# Antibody Fv substitutions against a putative sensor histidine kinase

The target was a putative two-component sensor histidine kinase from Rhodocyclales.

Target sequence: MRILVIDDDVDGADALAALLTQSGHDVEVAYEGSQALGLSFAAEAAIVDLTMPAMDGFEVARRLRQAYGASLRLIAFSGHDDDVTKRRVKVDFDGYLRKPASLADIYKALQR

Starting Fv, numbered sequentially along each chain: VH: QVQLVESGGGVVKPGGSLRVSCVVSGFTLSDNSMHWVRQAPGKGLEWVSSILYSGGYTNYAESVKGRFTISRDNAKNSLYLQMNSLRAEDTAVYYCAREDPYTPEGIVLDPWGQGTLVTVSS VL: QAVVTQPPSVSGAPGQRVIISCTGSGSNIGLFPYVHWYQQLPGTAPKLLIYGNNQRPSGVPDRFSGSKSGTSASLAITGLQAEDEADYYCQSLQNLMAAVFGGGTKLTVL

Structure prediction before any mutation:
């Protein structure tokens, strides 16, 4: 699967990308929204941090949906668990991962 | 009524600078992503630059990167393209266009201004 | 860098059907699901004609239609009329903030 990882935590993003690559996925990493917006990667899934400094993850996700349509699987990745965040995630994303997440949780979120 | 009016085109020598402007009405500039598209005489459309409605994110065609700067002044309902180090191949009609906020299918440009001509000539 | 290609010209007689092709690559039309079309009448700015592959804005007649398959898209014009004489451009994404246009097609009505 071609997976885009968007997270301003460089070490965390790189660790996740390495694990997904080791599992046979093709992974591109962006450490901020401006990097993600400039990519032309054939993403089938994107794991998007909701709290990036330069642009919130909801805006990045809307641009990804606009660009790739319904075929892209959008997964929110957040340490926050409040009701407002959960309601917004249901509108803009196909799935939700709470930080910290196990590899099993990530694989489950990437599936359909 | 939505309107986009470009101005500031003219004749400039190679290596010179020029700023073109686009004044908008009938919508709130700060809520809309905006684009510059150019058309060399007798040629096709070439995307030049964009600015997102939030965050000030900008992007540029490779042919203009480092020489052109897109900006806006929301209080004046004005979009700008500062063009530096101009070259003969920059000769074109420059259009501003609104990215349609109501269509979810990628970048849809609607409406367009009528354009302003920039001529780079010795 | 990605090039999107259109035939430089097409022609047809009034009442005929013409097709304008738009050919890209896996970097644009094959990557992003949506192609848009613009009509540029002589001496005027481009105007949105078709968006989202096959959708018509209000005021565009149903004799204009679009389709997309793989790395290619097509604009079909049926019942060709003299006022359809214009340049036609397809457009895809280059990335999430950037458009790429086809080279344009001049339609001549004979």
């Amino acid at each position: 699967m071609r997976i885009l990882v968007i997270d301003d935590d460089v070490d965390g993003a790189d660790a996740l990308a390495a694990l997904l690559t080791q599992s046979g996925h093709d992974v591109e990493v962006a450490y901020e929204g401006s990097q993600a917006l400039g990519l032309s990667f054939a993403a089938e899934a994107a794991i998007v941090d909701l709290t990036m400094p330069a642009m919130d993850g909801f805006e990045v996700a809307r641009r990804l949906r606009q660009a790739y349509g319904a075929s892209l699987r959008l997964i929110a990745f957040s340490g926050h668990d409040d009701d407002v965040t959960k309601r917004r995630v249901k509108v803009d994303f196909d799935g939700y991962l709470r930080k910290p997440a196990s590899l099993a949780d990530i694989y489950k979120a990437l599936q359909r | 009524q939505v309107q986009l009016v470009e101005s500031g085109g003219g004749v400039v020598k190679p290596g010179g600078s020029l700023r073109v402007s686009c004044v908008v009405s009938g919508f709130t500039l700060s809520d809309n992503s905006m684009h510059w598209v150019r058309q060399a005489p007798g040629k096709g459309l070439e995307w030049v630059s964009s600015i997102l409605y939030s965050g000030g994110y900008t992007n540029y065609a490779e042919s203009v990167k480092g020489r052109f700067t897109i900006s806006r002044d929301n209080a004046k309902n004005s979009l700008y393209l500062q063009m530096n180090s101009l070259r003969a191949e920059d000769t074109a009609v420059y259009y501003c266009a609104r990215e349609d906020p109501y269509t979810p299918e990628g970048i849809v440009l609607d409406p367009w201004g009528q354009g302003t001509l920039v001529t780079v000539s010795s | 860098q990605a090039v999107v290609t259109q035939p430089p010209s097409v022609s047809g007689a009034p009442g005929q059907r013409v097709i304008i092709s738009c050919t890209g690559s896996g970097s644009n039309i094959g990557l992003f699901p949506y192609v848009h079309w613009y009509q540029q009448l002589p001496g005027t700015a481009p105007k949105l004609l078709i968006y989202g592959n096959n959708q018509r804005p209000s005021g565009v007649p149903d004799r204009f239609s679009g389709s997309k398959s793989g790395t290619s898209a097509s604009l079909a014009i049926t019942g060709l009329q003299a006022e359809d004489e214009a340049d036609y451009y397809c457009q895809s994404l280059q990335n999430l903030m950037a458009a790429v246009f086809g080279g344009g097609t001049k339609l001549t009505v004979l």

All structures and effects reported here were computed predictions, not measurements.

## 1. VH E99R

VH E99, in CDR-H3, formed a salt bridge with target R63 and a hydrogen bond with target Q66. E99R gave a worse predicted binder than the starting design, the initial reference. The mutant could not be placed reliably, probably because the charge reversal turned attraction to R63 into repulsion.

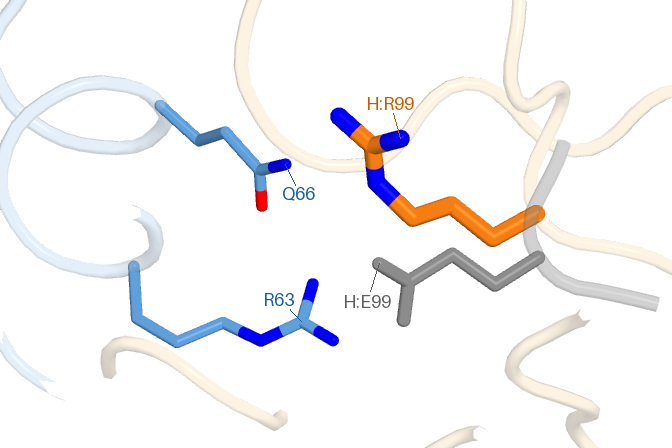
VH E99R near target R63 and Q66, with the old side chain gray, the new one orange and target residues blue. Dashes in these pictures mark polar contacts in a single prediction; a bond that most other predictions lack is treated as absent in the text.

## 2. VH G106T and VL N95Q

VH G106 (CDR-H3) hydrogen-bonded through its backbone to target Q66, and VL N95 (CDR-L3) lay against target G38. Once G106T and N95Q were introduced, predicted binding became far weaker. No dependable pose emerged. Either larger side chain may have crowded a close approach.

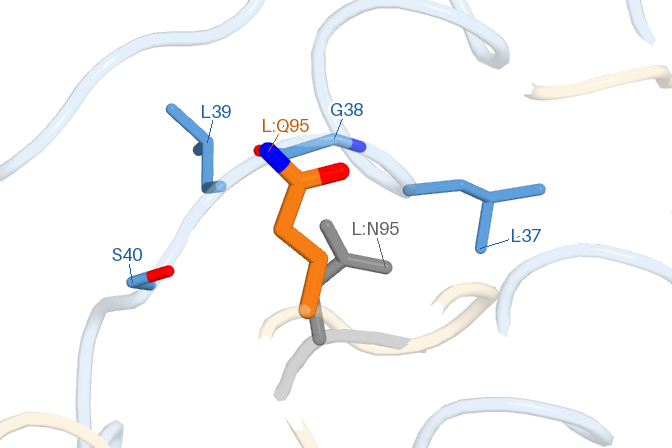
VL N95Q beside target L37, G38, L39 and S40.

## 3. VH E99Q and VH I107N

In CDR-H3, VH E99 paired with target R63 and Q66, which VH I107 only grazed. With E99Q and I107N present, modelled binding appeared greatly diminished. The pose was uncertain. Neutralizing the salt bridge and making a hydrophobic position polar were both plausible causes.

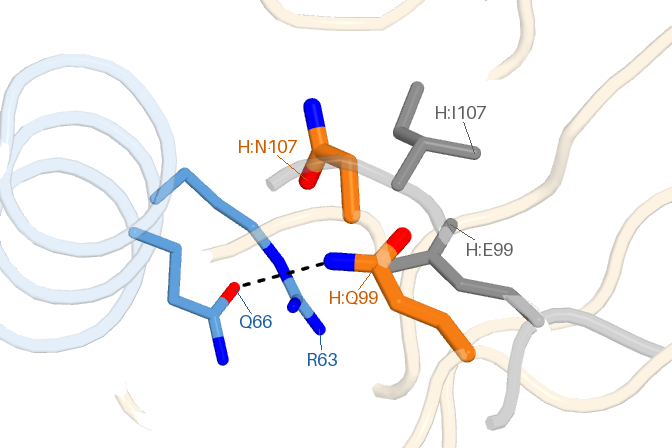
VH E99Q and I107N with target R63 and Q66.

## 4. VH Y53P and VL L31G

VH Y53 (CDR-H2) packed against and hydrogen-bonded to target E59, while VL L31 (CDR-L1) rested on the target's S40–A42 loop. Placed in the reference, Y53P and L31G left predicted binding about where it was. Both new residues made only marginal contact, and VL F32 lost target A67. The original side chains therefore seemed dispensable, but the reference was kept.

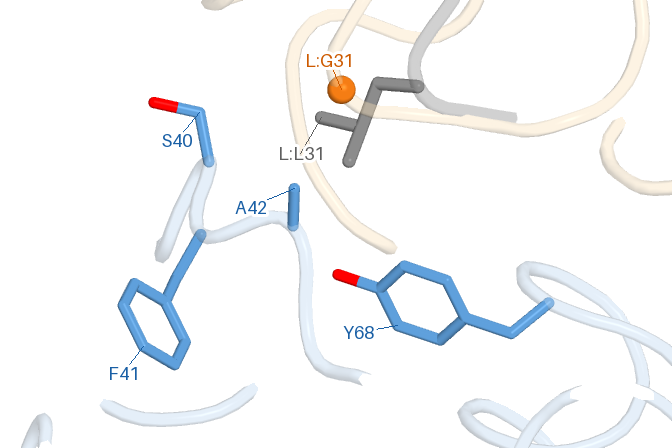
VL L31G beside target S40, F41, A42 and Y68.

## 5. VH I107L

VH I107 lightly brushed target R63 and Q66. Of the reference and the I107L mutant, the reference was by far the better predicted binder. The mutant had no reliable pose. Such slight contacts did not explain the loss, although isoleucine's β-branching may have supported the shape of CDR-H3.

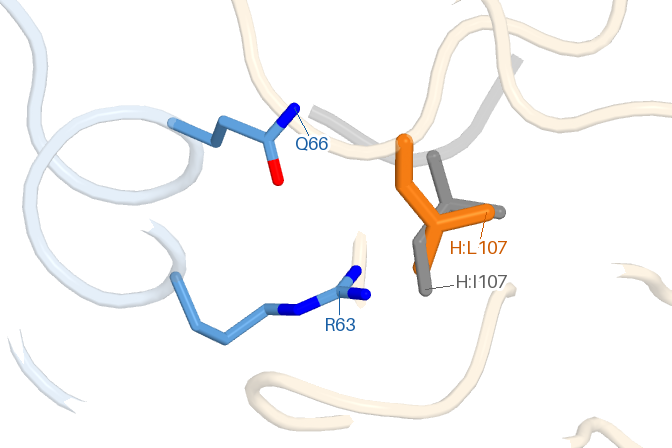
VH I107L near target R63 and Q66.

## 6. VL Y34F and VL Q55K

VL Y34 (CDR-L1) packed against target G69, whereas VL Q55 (CDR-L2) had no persistent contact. The Y34F/Q55K mutant was predicted to bind better and became the reference. VL F34 retained the G69 contact, VL K55 stayed off the target, and VH Y53 lost its hydrogen bond to target E59. The ring apparently sufficed without its hydroxyl, but the contacts did not reveal which substitution helped.

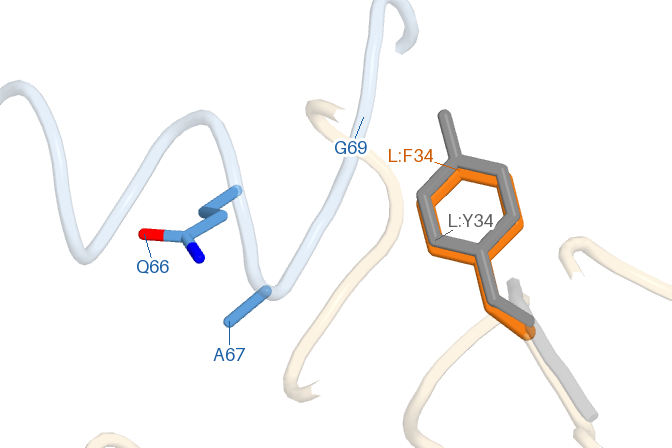
VL Y34F near target Q66, A67 and G69.

## 7. VH T103I

VH T103, in CDR-H3, made glancing contact with target Q66. T103I gave a better predicted binder and was carried forward. The isoleucine had no lasting target contact, so any benefit was presumably indirect, perhaps through loop conformation.

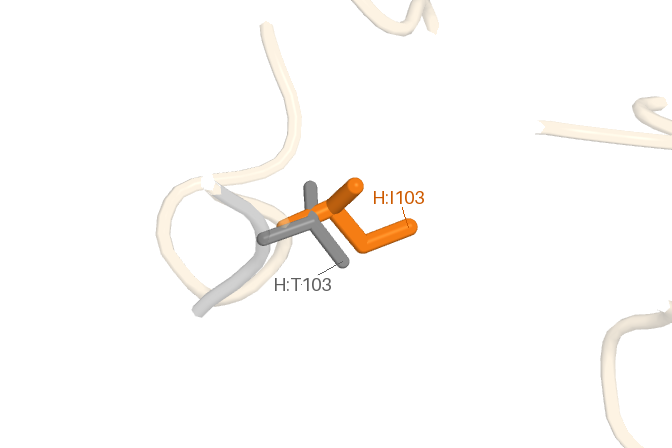
VH T103I, with no target residue close enough to be drawn.

## 8. VH V108A and VL L31Y

VH V108 (CDR-H3) had no stable target contact, and VL L31 by now touched target S40, F41, A42 and Y68. Once V108A and L31Y were introduced, the Fv became a tighter predicted binder and replaced the reference.

VH A108 remained off the target, while VL Y31 covered target S40–A42 but not Y68. VL S27 and VL Q94 gained backbone hydrogen bonds to target S40, which VL F32 no longer touched, and VL F34 reached target A67. The aromatic ring may have seated VL better on this loop, although V108A could also have contributed.

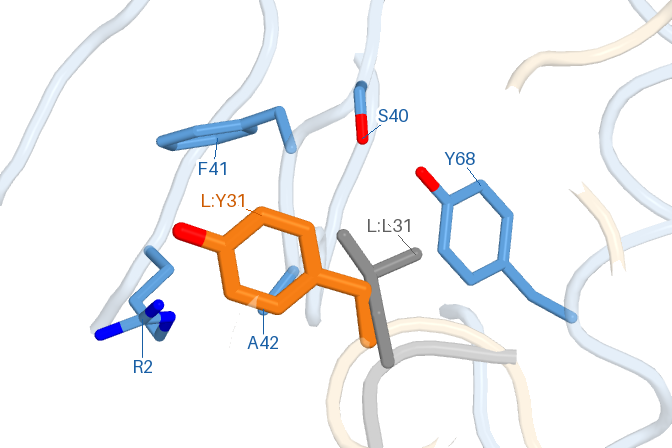
VL L31Y among target R2, S40, F41, A42 and Y68.

## 9. VH G106V

VH G106 made backbone hydrogen bonds with target Q66, one of them to that residue's own backbone. In the presence of G106V, computed binding appeared sharply diminished. As with the earlier threonine, no trustworthy pose was found. This close approach probably required glycine's small size or its backbone flexibility.

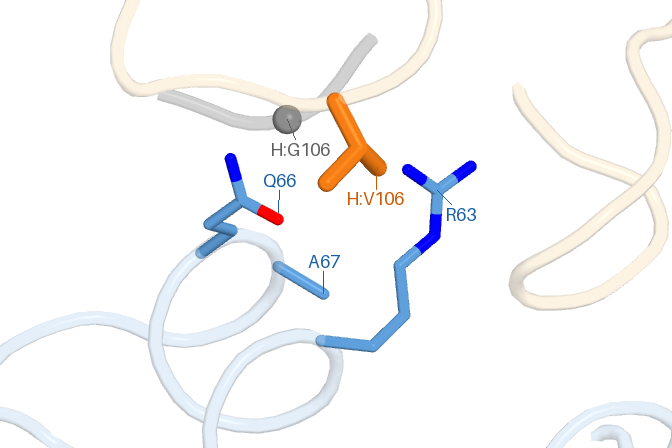
VH G106V beside target R63, Q66 and A67.

## 10. VH S54R and VL S27R

VH S54 (CDR-H2) hydrogen-bonded to target E59, and VL S27 (CDR-L1) had a backbone hydrogen bond with target S40. Added to the reference, S54R and S27R left predicted binding essentially unchanged and were not retained. VH R54 packed against target E59 but approached the like-charged R62, possibly cancelling any attraction. VL R27 only skimmed target S40, suggesting that the lost hydrogen bond was not essential.

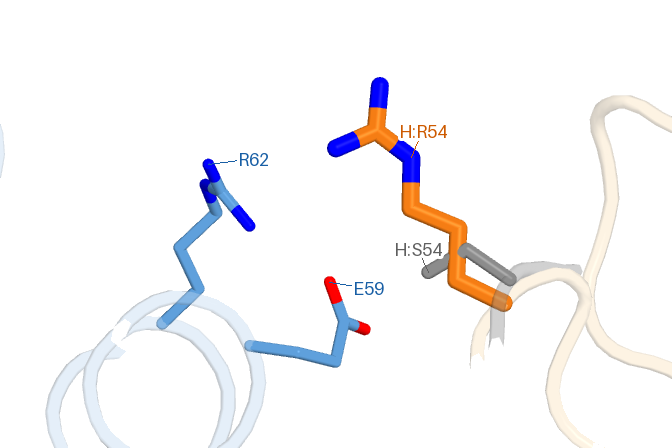
VH S54R near target E59 and R62.

## 11. VL F34N

VL F34 lay against target A67 and G69, at the end of a helix. Compared with the F34N mutant, the reference was much the better predicted binder. The mutant's placement was unresolved. Tyrosine and phenylalanine had both been accommodated, so the small, polar asparagine probably lacked the surface needed to cover these residues.

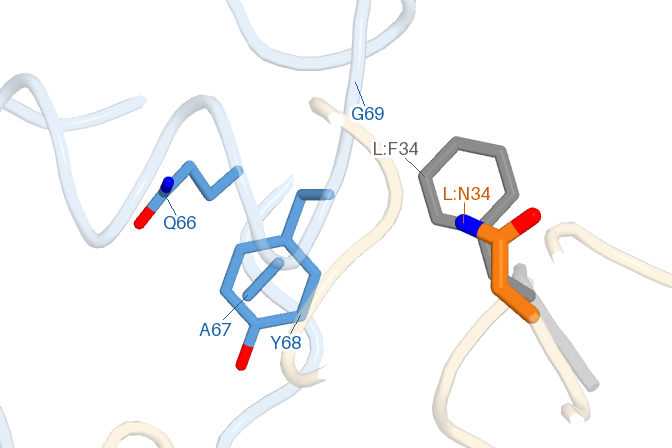
VL F34N with target Q66, A67, Y68 and G69.

## 12. VL F32Y and VL L96V

VL F32 (CDR-L1) packed against target A67 and Y68. VL L96 (CDR-L3) contacted target L37, R63, L64 and A67, with backbone hydrogen bonds to L37 and R63. The F32Y/L96V mutant was predicted to bind worse.

VL Y32 kept both contacts. VL V96 gained target Y68 but lost L64 and the hydrogen bond to L37. VL S27 and Y31 also lost target S40, and VL F34 lost A67. Valine may have been too short to fill the space between the two target helices, though an effect of F32Y was not excluded.

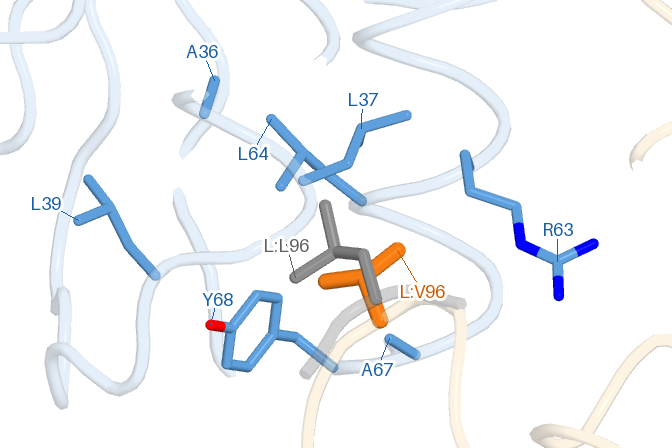
VL L96V among target A36, L37, L39, R63, L64, A67 and Y68.

## 13. VL N95V and VL L96G

VL N95 rested on target G38, and VL L96 bridged the helices bearing target L37 and R63. N95V with L96G gave a far worse predicted binder. No pose could be assigned with confidence. Removing the leucine side chain likely emptied a hydrophobic site, and the branched valine may have added to the loss.

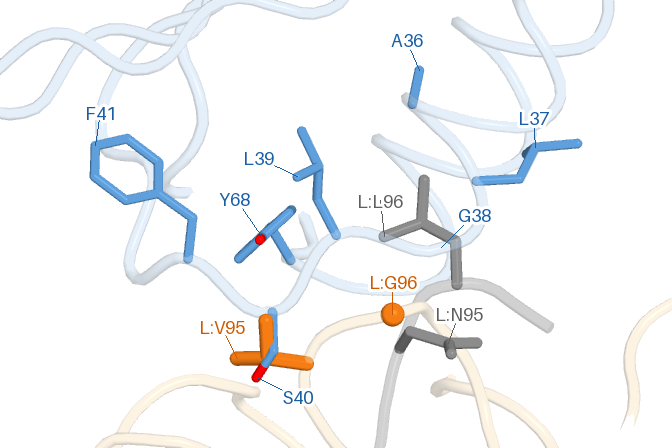
VL L96G and N95V, laid onto the reference pose, with target A36, L37, G38, L39, S40, F41 and Y68.

## 14. VL N95D

VL N95 packed only against target G38. Once N95D was introduced, predicted binding was neither tighter nor weaker, and the reference stood. VL D95 touched target L37 as well as G38, and VL F32 regained target S40. Aspartate's similar size and shape probably preserved the fit despite its charge.

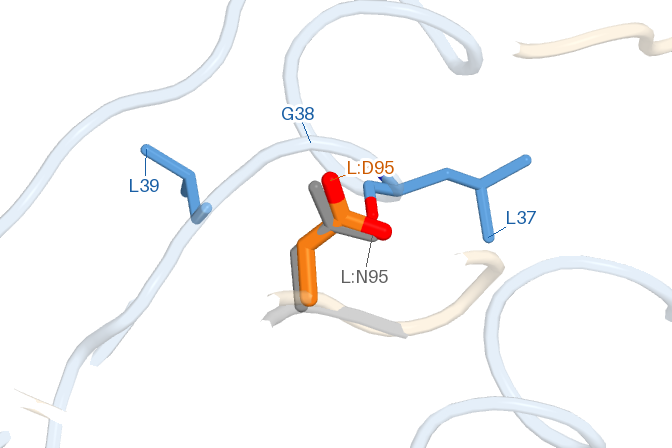
VL N95D beside target L37, G38 and L39.

## 15. VL N95M

The reference still had VL N95 against target G38. With N95M, modelled binding appeared diminished. The G38 contact persisted, VH L52 gained packing against target E59, and VH Y53 hydrogen-bonded to target R62. These additions did not explain the decline, but a long, nonpolar side chain may have suited the site less than a compact, polar one.

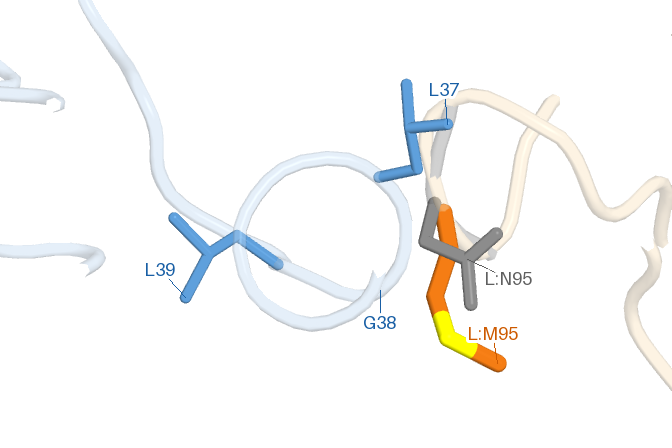
VL N95M beside target L37, G38 and L39.

## 16. VL F32H

VL F32 covered target A67 and Y68. Placed in the reference, F32H shifted predicted binding very unfavorably. The histidine kept only Y68, while VL Y31 lost target F41 and VL F34 lost target A67. The smaller, more polar ring probably weakened the packing of CDR-L1 as a whole.

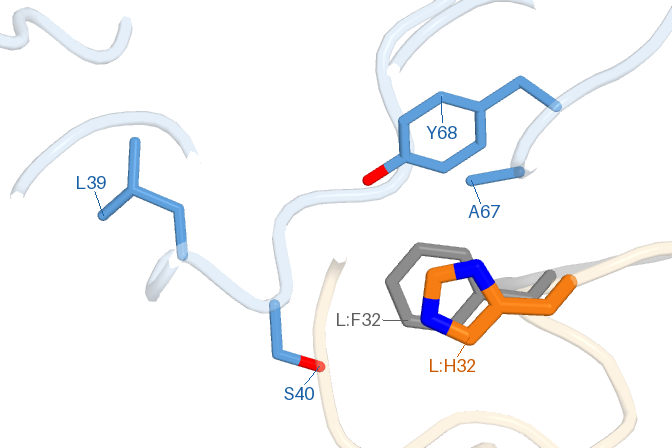
VL F32H near target L39, S40, A67 and Y68.

## 17. VL S27H and VL Y31F

VL S27 had a backbone hydrogen bond to target S40, and VL Y31 lay along target S40–A42. Of the reference and the S27H/Y31F mutant, the reference was predicted to bind far better.

VL F31 preserved the packing, but VL H27 and VL Q94 lacked their bonds to target S40, and VL F34 lost target A67. New contacts from VH S33 to target R63 and VH Y53 to target E59 did not compensate. Since mutant 10 had tolerated arginine at VL 27, the missing tyrosine hydroxyl may have mattered, although neither substitution was tested alone.

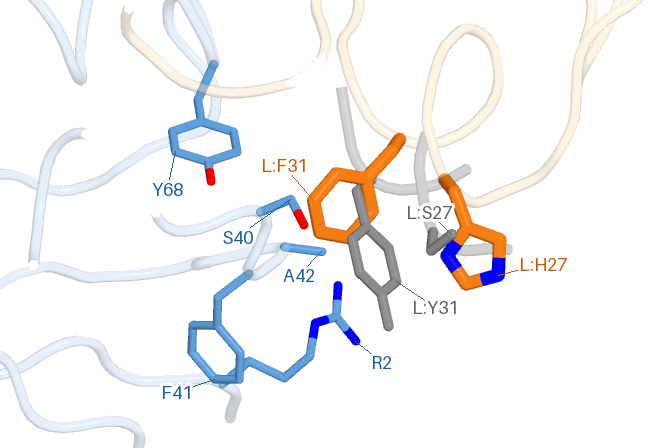
VL Y31F and S27H with target R2, S40, F41, A42 and Y68.

## Final design and target preferences

The best design was mutant 8, carrying VH T103I and V108A with VL L31Y, Y34F and Q55K. It was predicted to bind far better than the starting Fv, with moderate confidence in the modelled interface.

Final sequence: VH: QVQLVESGGGVVKPGGSLRVSCVVSGFTLSDNSMHWVRQAPGKGLEWVSSILYSGGYTNYAESVKGRFTISRDNAKNSLYLQMNSLRAEDTAVYYCAREDPYIPEGIALDPWGQGTLVTVSS VL: QAVVTQPPSVSGAPGQRVIISCTGSGSNIGYFPFVHWYQQLPGTAPKLLIYGNNKRPSGVPDRFSGSKSGTSASLAITGLQAEDEADYYCQSLQNLMAAVFGGGTKLTVL

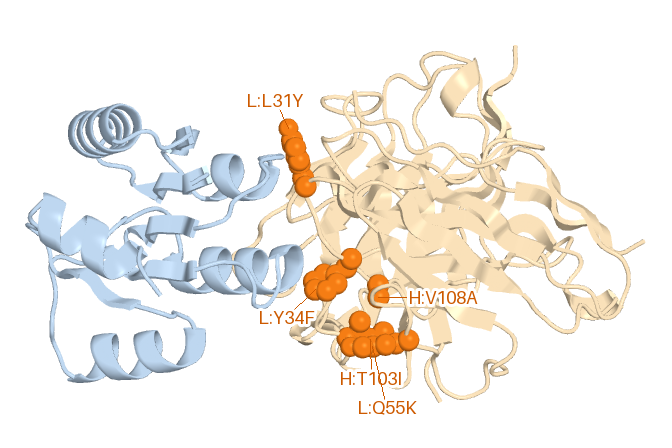
The final complex, with the target pale blue, the binder pale orange and side chains differing from the start shown as orange spheres.

The predictions favored an interface centered on the target's E59–Y68 helix, extending to L37–A42. In VH, they favored an acidic E99 opposite target R63, glycine at 106 against target Q66, and isoleucine at 107. In VL, they favored leucine at 96 between the helices, phenylalanines at 32 and 34 over target A67–G69, and a compact asparagine or aspartate at 95 against target G38. The best design also had tyrosine at VL 31 on the target's S40–A42 loop.

The models argued against a positive charge at VH 99, branched side chains at VH 106, leucine at VH 107, methionine at VL 95, and smaller, polar replacements at VL 32 or 34. Shortening VL L96 also appeared unfavorable, though it was only tested alongside other substitutions.